Minibinder design against an AcrR family regulator

The target is an AcrR family transcriptional regulator from Actinomycetes, or possibly one domain of it. The binder is a 68-residue miniprotein with three helices.

Target sequence: MDAIPGPHRSAGGLLPVGRERSDAAANRARILASAAVLSDQRGLANLRMDEVAEHAGVGVGTIYRRFGDRSGLILALVDHSEVEFQQAFLFGPPPLGPGADPLARIRAFVRAFVDRVVLRGEALLVAETSAPFGRFSRAYGLHHTHLASQIAAADPEADAAWLADAVLAAMSAELVQYQLDERRWTAERIVDGVLTLVAASVRTTS

Starting binder sequence: MDIPEKFFEKFNKKVDKADKSLGKGGDKPFPPKDFKRLFKKVLEDMYEETDDEQVKNFIEFMLELLAR

Predicted complex (target, then binder):
């Protein structure tokens, strides 16, 4: 796990990190929440730095200093969205989180994943095509291992690792975005198709 | 990141066992404050049970994620 470089801190040294980091973290969270709202309302293609700043109640200069440019804001939004998604399937309420049977968790995971692509598709595509974007490479590993663990729990004889790759490939941001935008498919149709693939590939006992 | 093959199987079993020992039903729409403590305890127990540094590193990642 790579952590954001923190202040170098000796046991006896006091840094003004706590309050300043807390204020900066609150601003960052507010900016990213505003970006998410505006992206949800208008699509990521229409997301403007000045409008995000206005919505968040911060100066435009602050946005540029923290995120650099629009691409930096987009990548930060993807990262924020990814943390929320990980928290949901690892620690959140069932059926996405622990406390439901494996197939229910798989269905919830597929739904949440596709819903995230519907809302964040362009940003996710940027992240998927921005090699070497290590944080999202690690995100794939976590998605894969989680999904494979649920597939294996549902059908111990399945090739769970391969099937997890196949399911994730069917939900790639590029493919889903093409299906939504060019084929005009609904998110429901995409989810139903992926779940049909899962059901055909996982053999329950009896 | 290399995630240990059986990690989630073990984690989920321990979460289920710990949840049942608390005596509360599973109908809550959101994790209560006690669930965050439950996840932390499960992860800390798993950390102490293993000598595998890869597993320990992954547990540290999950603890950081839980705290955010």
């Amino acid at each position: 796990m790579d952590a954001i470089p923190g202040p170098h801190r000796s046991a006896g040294g006091l840094l003004p990190v706590g309050r300043e980091r807390s204020d900066a973290a609150a601003n960052r969270a507010r900016i990213l929440a505003s970006a998410a709202v505006l992206s949800d309302q208008r699509g990521l293609a229409n997301l403007r730095m000045d409008e995000v700043a206005e919505h968040a109640g911060v100066g435009v200069g602050t946005i540029y200093r923290r995120f650099g440019d629009r691409s930096g804001l987009i990548l930060a939004l993807v990262d924020h969205s990814e943390v929320e998604f990980q928290q949901a399937f690892l620690f959140g309420p069932p059926p996405l989180g622990p406390g439901a049977d494996p197939l229910a968790r798989i269905r919830a995971f597929v739904r949440a994943f596709v819903d995230r692509v519907v809302l964040r598709g362009e940003a996710l595509l940027v992240a998927e095509t921005s090699a070497p974007f290590g944080r999202f490479s690690r995100a794939y590993g976590l998605h894969h291992t989680h999904l494979a663990s649920q597939i294996a729990a549902a059908d111990p004889e399945a090739d769970a690792a391969w099937l997890a790759d196949a399911v994730l490939a069917a939900m790639s941001a590029e493919l889903v975005q093409y299906q939504l935008d060019e084929r005009r498919w609904t998110a429901e149709r995409i989810v139903d198709g992926v779940l049909t693939l899962v059901a055909a590939s996982v053999r329950t006992t009896s | 990141m290399d995630i240990p093959e059986k990690f989630f199987e073990k984690f989920n079993k321990k979460v289920d066992k710990a949840d049942k020992s608390l005596g509360k039903g599973g109908d809550k729409p959101f994790p209560p404050k006690d669930f965050k403590r439950l996840f932390k305890k499960v992860l800390e127990d798993m950390y102490e049970e293993t000598d595998d540094e890869q597993v320990k590193n992954f547990i540290e990642f999950m603890l950081e994620l839980l705290a955010r």

The site is mostly helical. One side includes the target's Gln87, Leu90 and Phe91, the other its Leu142, Thr145 and His146, with Arg105 and the loop residue Pro98 also within the binder's reach. All structures and effects described here are predictions, and none comes from a measurement. Each round changes binder residues in the template, meaning the best design so far, and is compared with it.

1. With E5I/E9M applied, predicted binding to the target is enhanced. Neither glutamate, both in binder helix 1, has a steady contact beforehand. Ile5 now rests against the target's Ala148 and Ser149, and Met9 against its Ser149 and Ala152. The binder shifts position, and its Phe30 picks up the target's Gly92. Small target side chains leave a shallow surface that nonpolar groups probably cover better than charged ones, though the two changes cannot be credited separately. This variant becomes the template.

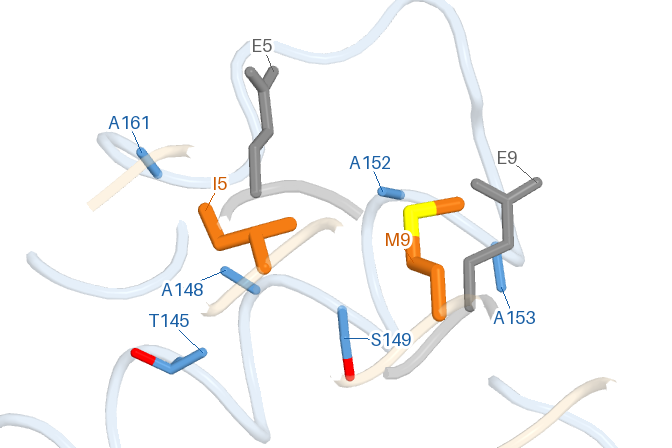
E5I/E9M near the target's Ala148, Ser149 and Ala152, with old side chains in gray, new ones in orange and target residues in blue. In every panel, a dashed line is a polar contact in that particular model; the text goes by what most predictions agree on, which may be fewer bonds.

2. Next is P4Y/V15R/F39V. Predicted affinity for the target: much worsened. In the template, Pro4 and Val15 of helix 1 only graze the target's Thr145 and Pro98, respectively, while Phe39 of helix 2 lies against its Phe91 and Pro98. The variant has no reliable placement on the target. Shrinking Phe39 and bringing a charge near the same nonpolar patch are plausible causes, but the bulky tyrosine could also contribute.

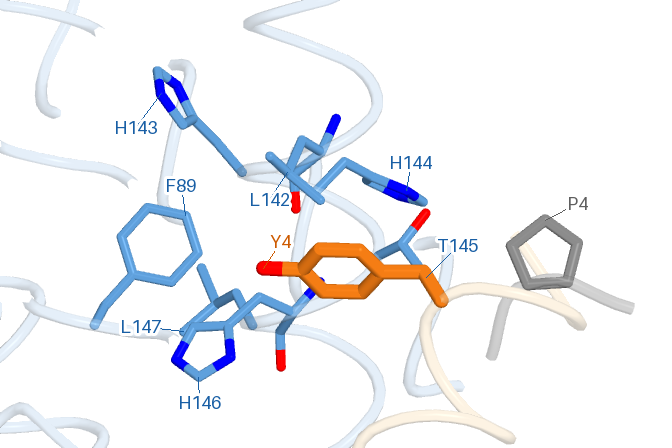
P4Y near the target's His144, Thr145 and His146, with the variant overlaid on the template's pose.

3. For the P4Q/L22T/R68S variant, predicted affinity rises relative to the template. At the binder's C-terminus, Arg68 only brushes the target's Val83 and Gln87, whereas Ser68 hydrogen-bonds to Gln87 through both backbone and side chain. Gln4 reaches the target's Ile4, and position 22 stays clear of the target. In helix 1, Ile5 also gains the target's Thr145, and Phe8 its Ser149. A short hydroxyl side chain seems a good partner for the glutamine amide, although its share of the gain is not isolated. All three changes carry forward.

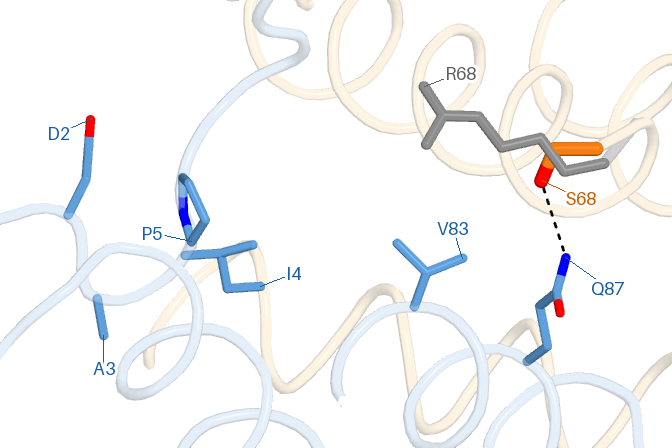
R68S beside the target's Val83 and Gln87.

4. With N12W applied, modelled binding is reduced. Asn12 in helix 1 hydrogen-bonds to the target's Arg105. Tryptophan touches more of the target, namely Leu90, Pro98 and Arg105, but gives up that bond, and the binder's Leu43 loses the target's Phe91. The added surface apparently does not make up for the lost polar pairing and disturbed packing. Asn12 stays.

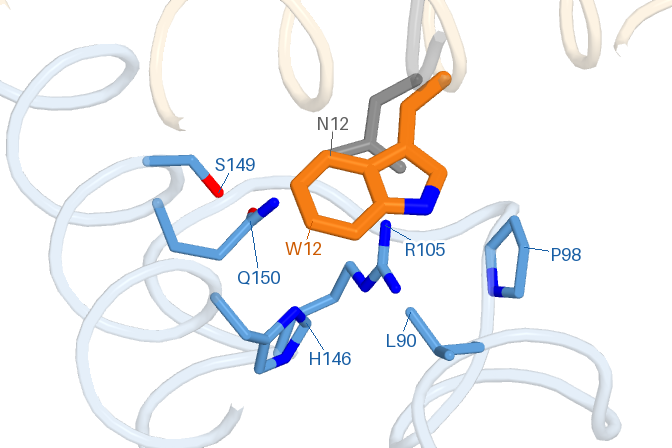
N12W among the target's Leu90, Pro98 and Arg105.

5. This round tests F61L/L66A, both in helix 3. Predicted affinity: worsened. Phe61 contacts the target's Pro7 and Leu142, while Leu61 meets its Arg138 instead. Ala66 still touches the target's Phe91, as Leu66 does. The binder moves, and although its Phe58 gains the target's Thr145, Met62 loses Phe91, and Asn12 and Ser68 each lose a hydrogen bond. The smaller side chains may let helix 3 settle differently, with costs across the interface. Neither is kept.

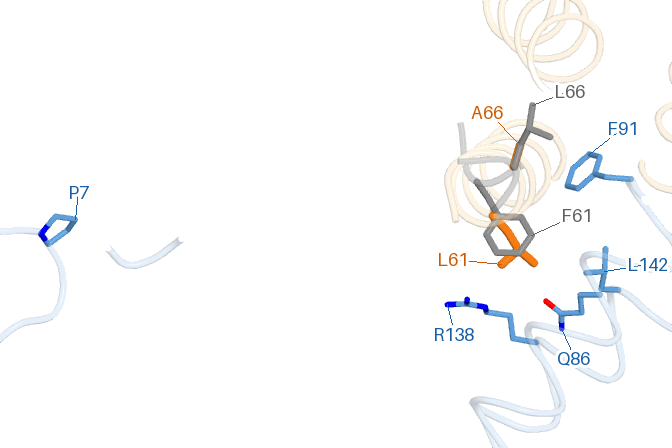
F61L/L66A with the target's Phe91, Arg138 and Leu142.

6. For the F30D variant, predicted affinity stays about level. This binder loop position touches the target's Pro93 in the starting design, but has no steady contact in the template, and aspartate makes none either. That likely explains why so different a side chain matters so little. The template keeps Phe30.

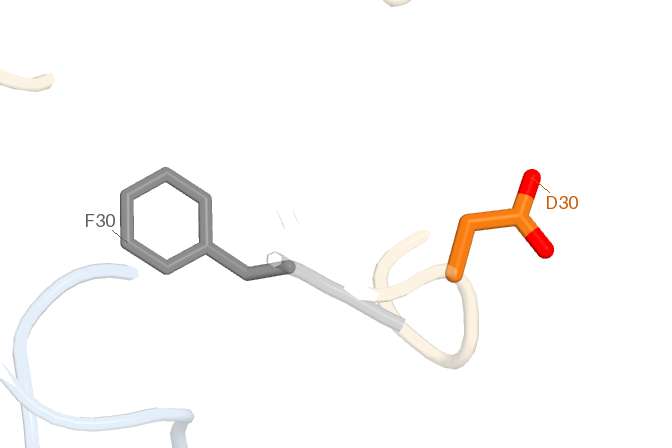
F30D, with the old binder overlaid on the new pose and no target residue near enough to draw.

7. With F8S/S68N applied, predicted binding is sharply reduced. Phe8 of helix 1 sits among the target's Leu90, Leu142, Thr145, His146 and Ser149, and Ser68 holds its Gln87. No dependable bound arrangement emerges for the variant. Serine would leave most of the space around position 8 empty, and asparagine may alter the terminal hydrogen bonds, so this round alone cannot assign the loss.

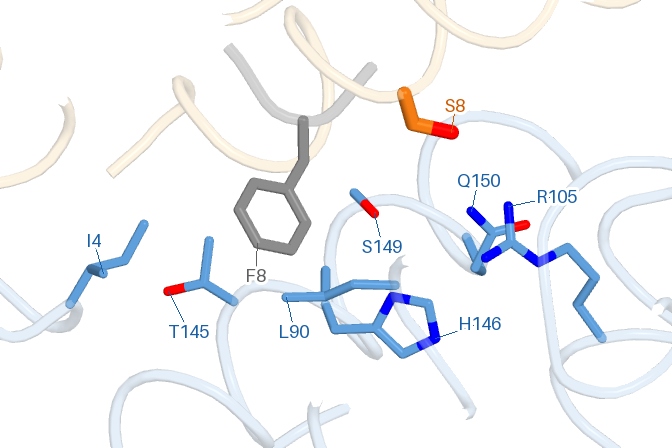
F8S near the target's Leu90, Thr145 and His146, with the variant overlaid on the template's pose.

8. F8T follows on its own. Predicted affinity: much worsened. Again the binder cannot be placed with confidence, this time with Ser68 intact. Threonine is short, polar and less favorable in a helix, and probably cannot bridge the target's Leu90 and His146 as phenylalanine does. This suggests that the serine at position 8 could be enough to explain round 7.

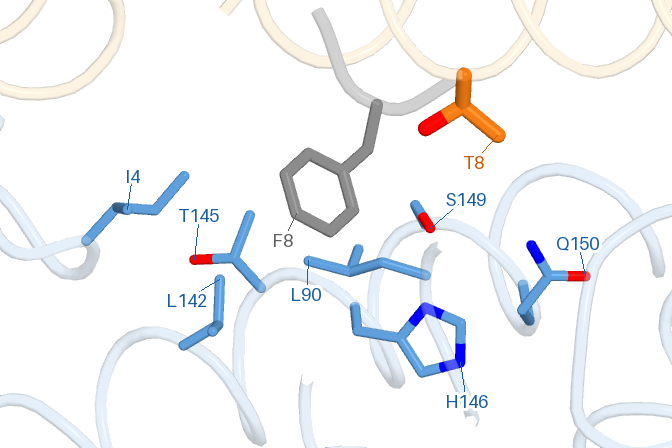
F8T near the target's Leu90, Leu142 and His146, with the variant overlaid on the template's pose.

9. For the L43E/L65F variant, predicted affinity falls steeply. Leu43 in helix 2 and Leu65 in helix 3 both lean on the target's Phe91. Leu65 also contacts the target's Gln86 and Gln87, with a backbone hydrogen bond to the latter. The variant's position on the target is uncertain. A carboxylate is a poor neighbor for an aromatic face, and a ring at 65 may crowd the glutamines; either could be responsible.

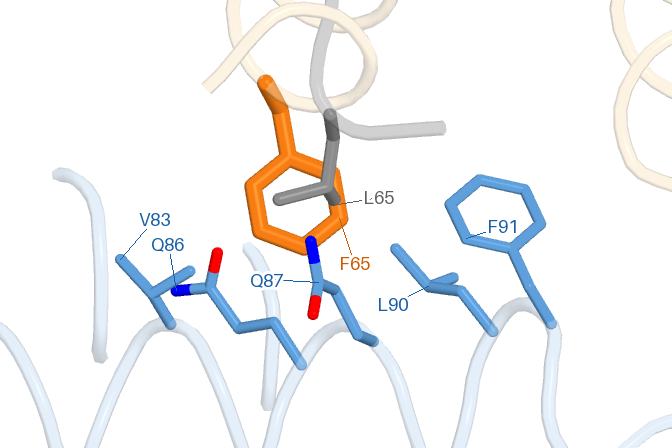
L65F beside the target's Gln86, Gln87 and Phe91.

10. With M1F/L66I applied, computed binding is greatly reduced. At the binder's N-terminus, Met1 touches the target's Ala152, while Phe1 lies against its His144 instead. Ile66 keeps the contact that Leu66 has with the target's Phe91. These modest differences do not explain so large a drop, and neither change is retained.

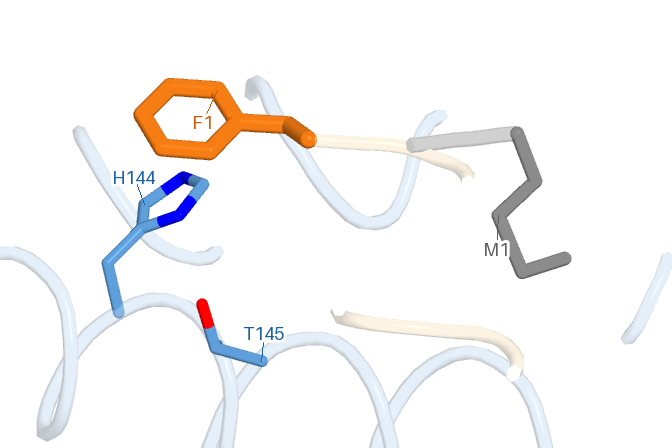
M1F near the target's His144 and Thr145, with the old binder overlaid on the new pose.

11. The change here is L65M. Predicted affinity: worsened. Methionine preserves the contacts with the target's Gln86 and Gln87, including the backbone hydrogen bond, but trades its Phe91 for Val83. Leucine's branched tip appears to suit the aromatic ring better than a slender, flexible chain does, so Leu65 remains.

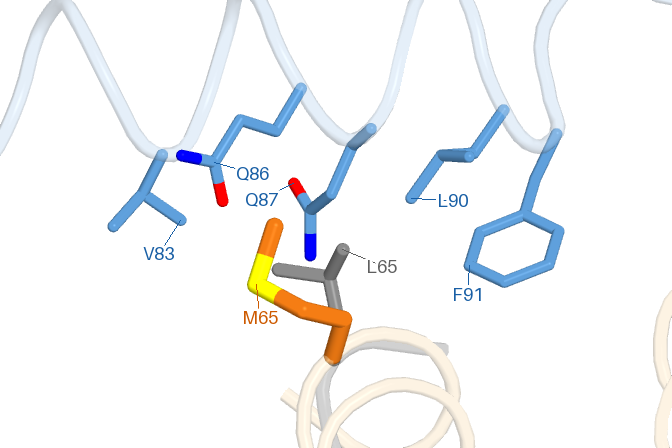
L65M with the target's Val83, Gln86, Gln87 and Phe91.

12. For the F8L variant, predicted affinity rises substantially. Leu8 keeps the contacts with the target's Leu90, Thr145, His146 and Ser149 and drops the one with Leu142. Since it gains no partner, the contacts alone do not account for the improvement. Taken with the serine and threonine results, it suggests a space that needs a sizeable nonpolar group but accepts leucine more comfortably than a rigid ring. F8L enters the template.

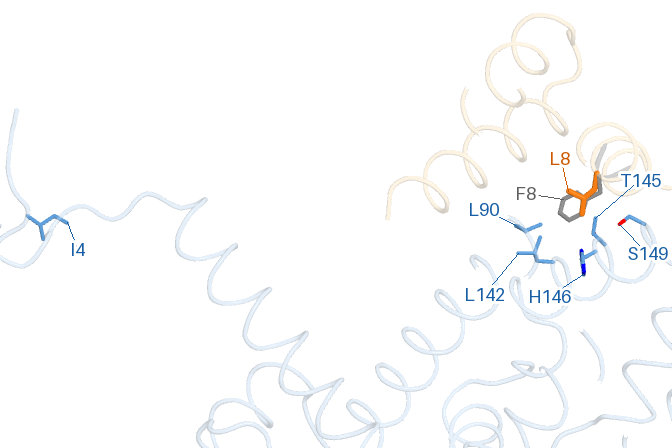
F8L among the target's Leu90, Thr145, His146 and Ser149.

13. With L8M/L65K/L66R applied, predicted binding is strongly reduced. Three interface leucines go at once: Leu8 by the target's Leu90 and His146, and Leu65 and Leu66 on its Phe91. No convincing complex results. Two positive charges at the Phe91 patch are the likeliest cause, so the round says little about methionine at position 8.

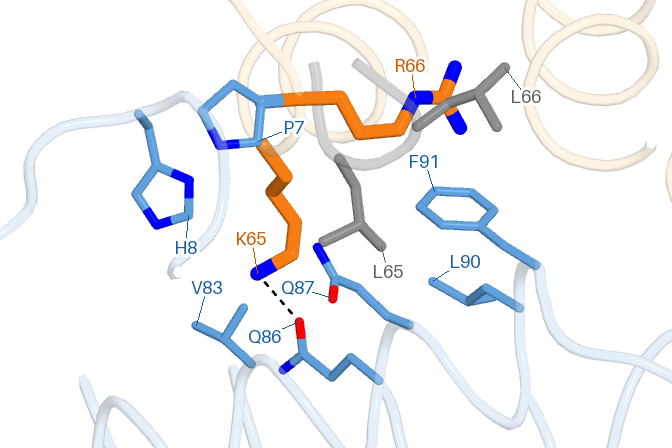
L65K/L66R near the target's Gln86, Gln87 and Phe91.

14. Q4P restores the starting residue near the beginning of helix 1. Predicted affinity: worsened. In this template Gln4 only skims the target's Thr145, and proline does the same, so the contacts offer no explanation. Proline's rigid backbone may affect how the helix begins. Gln4 stays, and the result hints that it also helps in round 3.

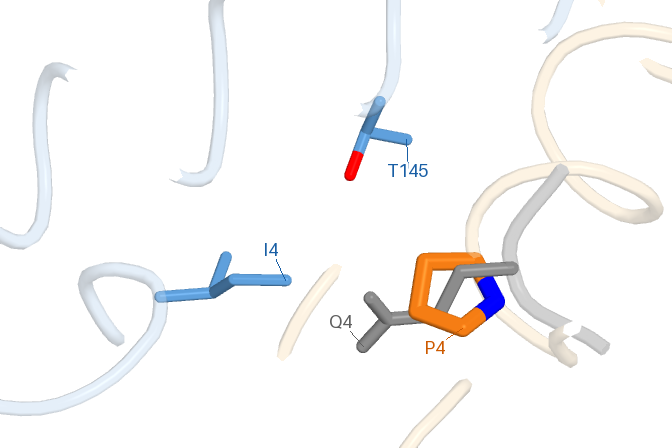
Q4P near the target's Ile4 and Thr145.

15. For the F61K variant, predicted affinity falls far below the template's. Phe61 in helix 3 covers the target's Leu142, and with lysine there the binder finds no well-defined position. Lysine offers less nonpolar surface and brings a positive charge near the target's Arg138, both of which may hurt. Phe61 is retained.

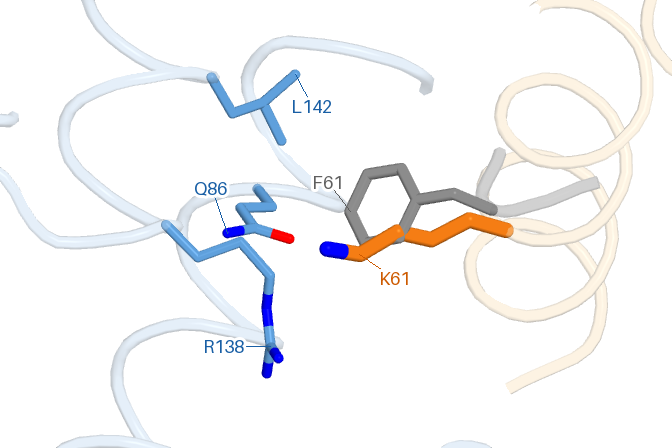
F61K with the target's Gln86, Arg138 and Leu142.

The best design overall comes from round 12 and carries P4Q/E5I/F8L/E9M/L22T/R68S. Its predicted binding is far better than that of the starting binder, and its interface is modelled with confidence.

Final binder sequence: MDIQIKFLMKFNKKVDKADKSTGKGGDKPFPPKDFKRLFKKVLEDMYEETDDEQVKNFIEFMLELLAS

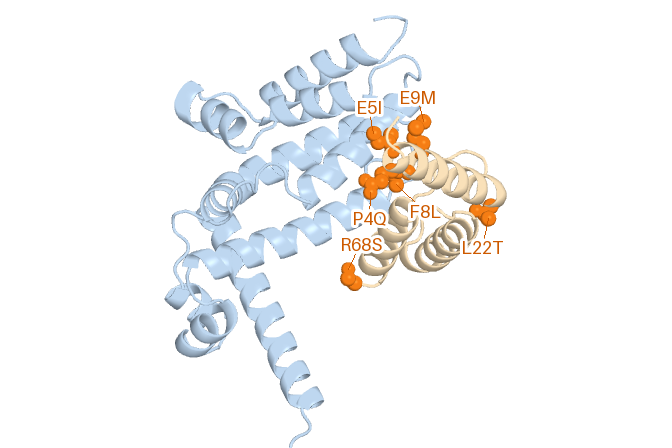
The final complex, with the target in pale blue, the binder in pale orange and side chains that differ from the start as orange spheres.

The predictions favor a mostly nonpolar binder face with a few specific hydrogen bonds. On helix 1, position 8 needs a medium-sized hydrophobic side chain between the target's Leu90 and His146: leucine does best, phenylalanine is workable, and small polar residues fare badly. Ile5 and Met9, tested as a pair, cover the shallow surface from the target's Thr145 to Ala153. The target's Phe91 is surrounded by the binder's Phe11, Phe39, Leu43, Met62, Leu65 and Leu66, with leucine preferred over methionine at 65. The binder's Phe58 and Phe61 cover the target's Leu142.

The favored polar pairings are the binder's Asn12 with the target's Arg105, and its Ser68 and Leu65 backbone with the target's Gln87. Glutamine is preferred over proline at binder position 4, while position 30 tolerates aspartate. The predictions argue against lysine at 61, against trading the Asn12 hydrogen bond for bulk and, on the evidence of combined changes only, against charged or smaller side chains around the target's Phe91.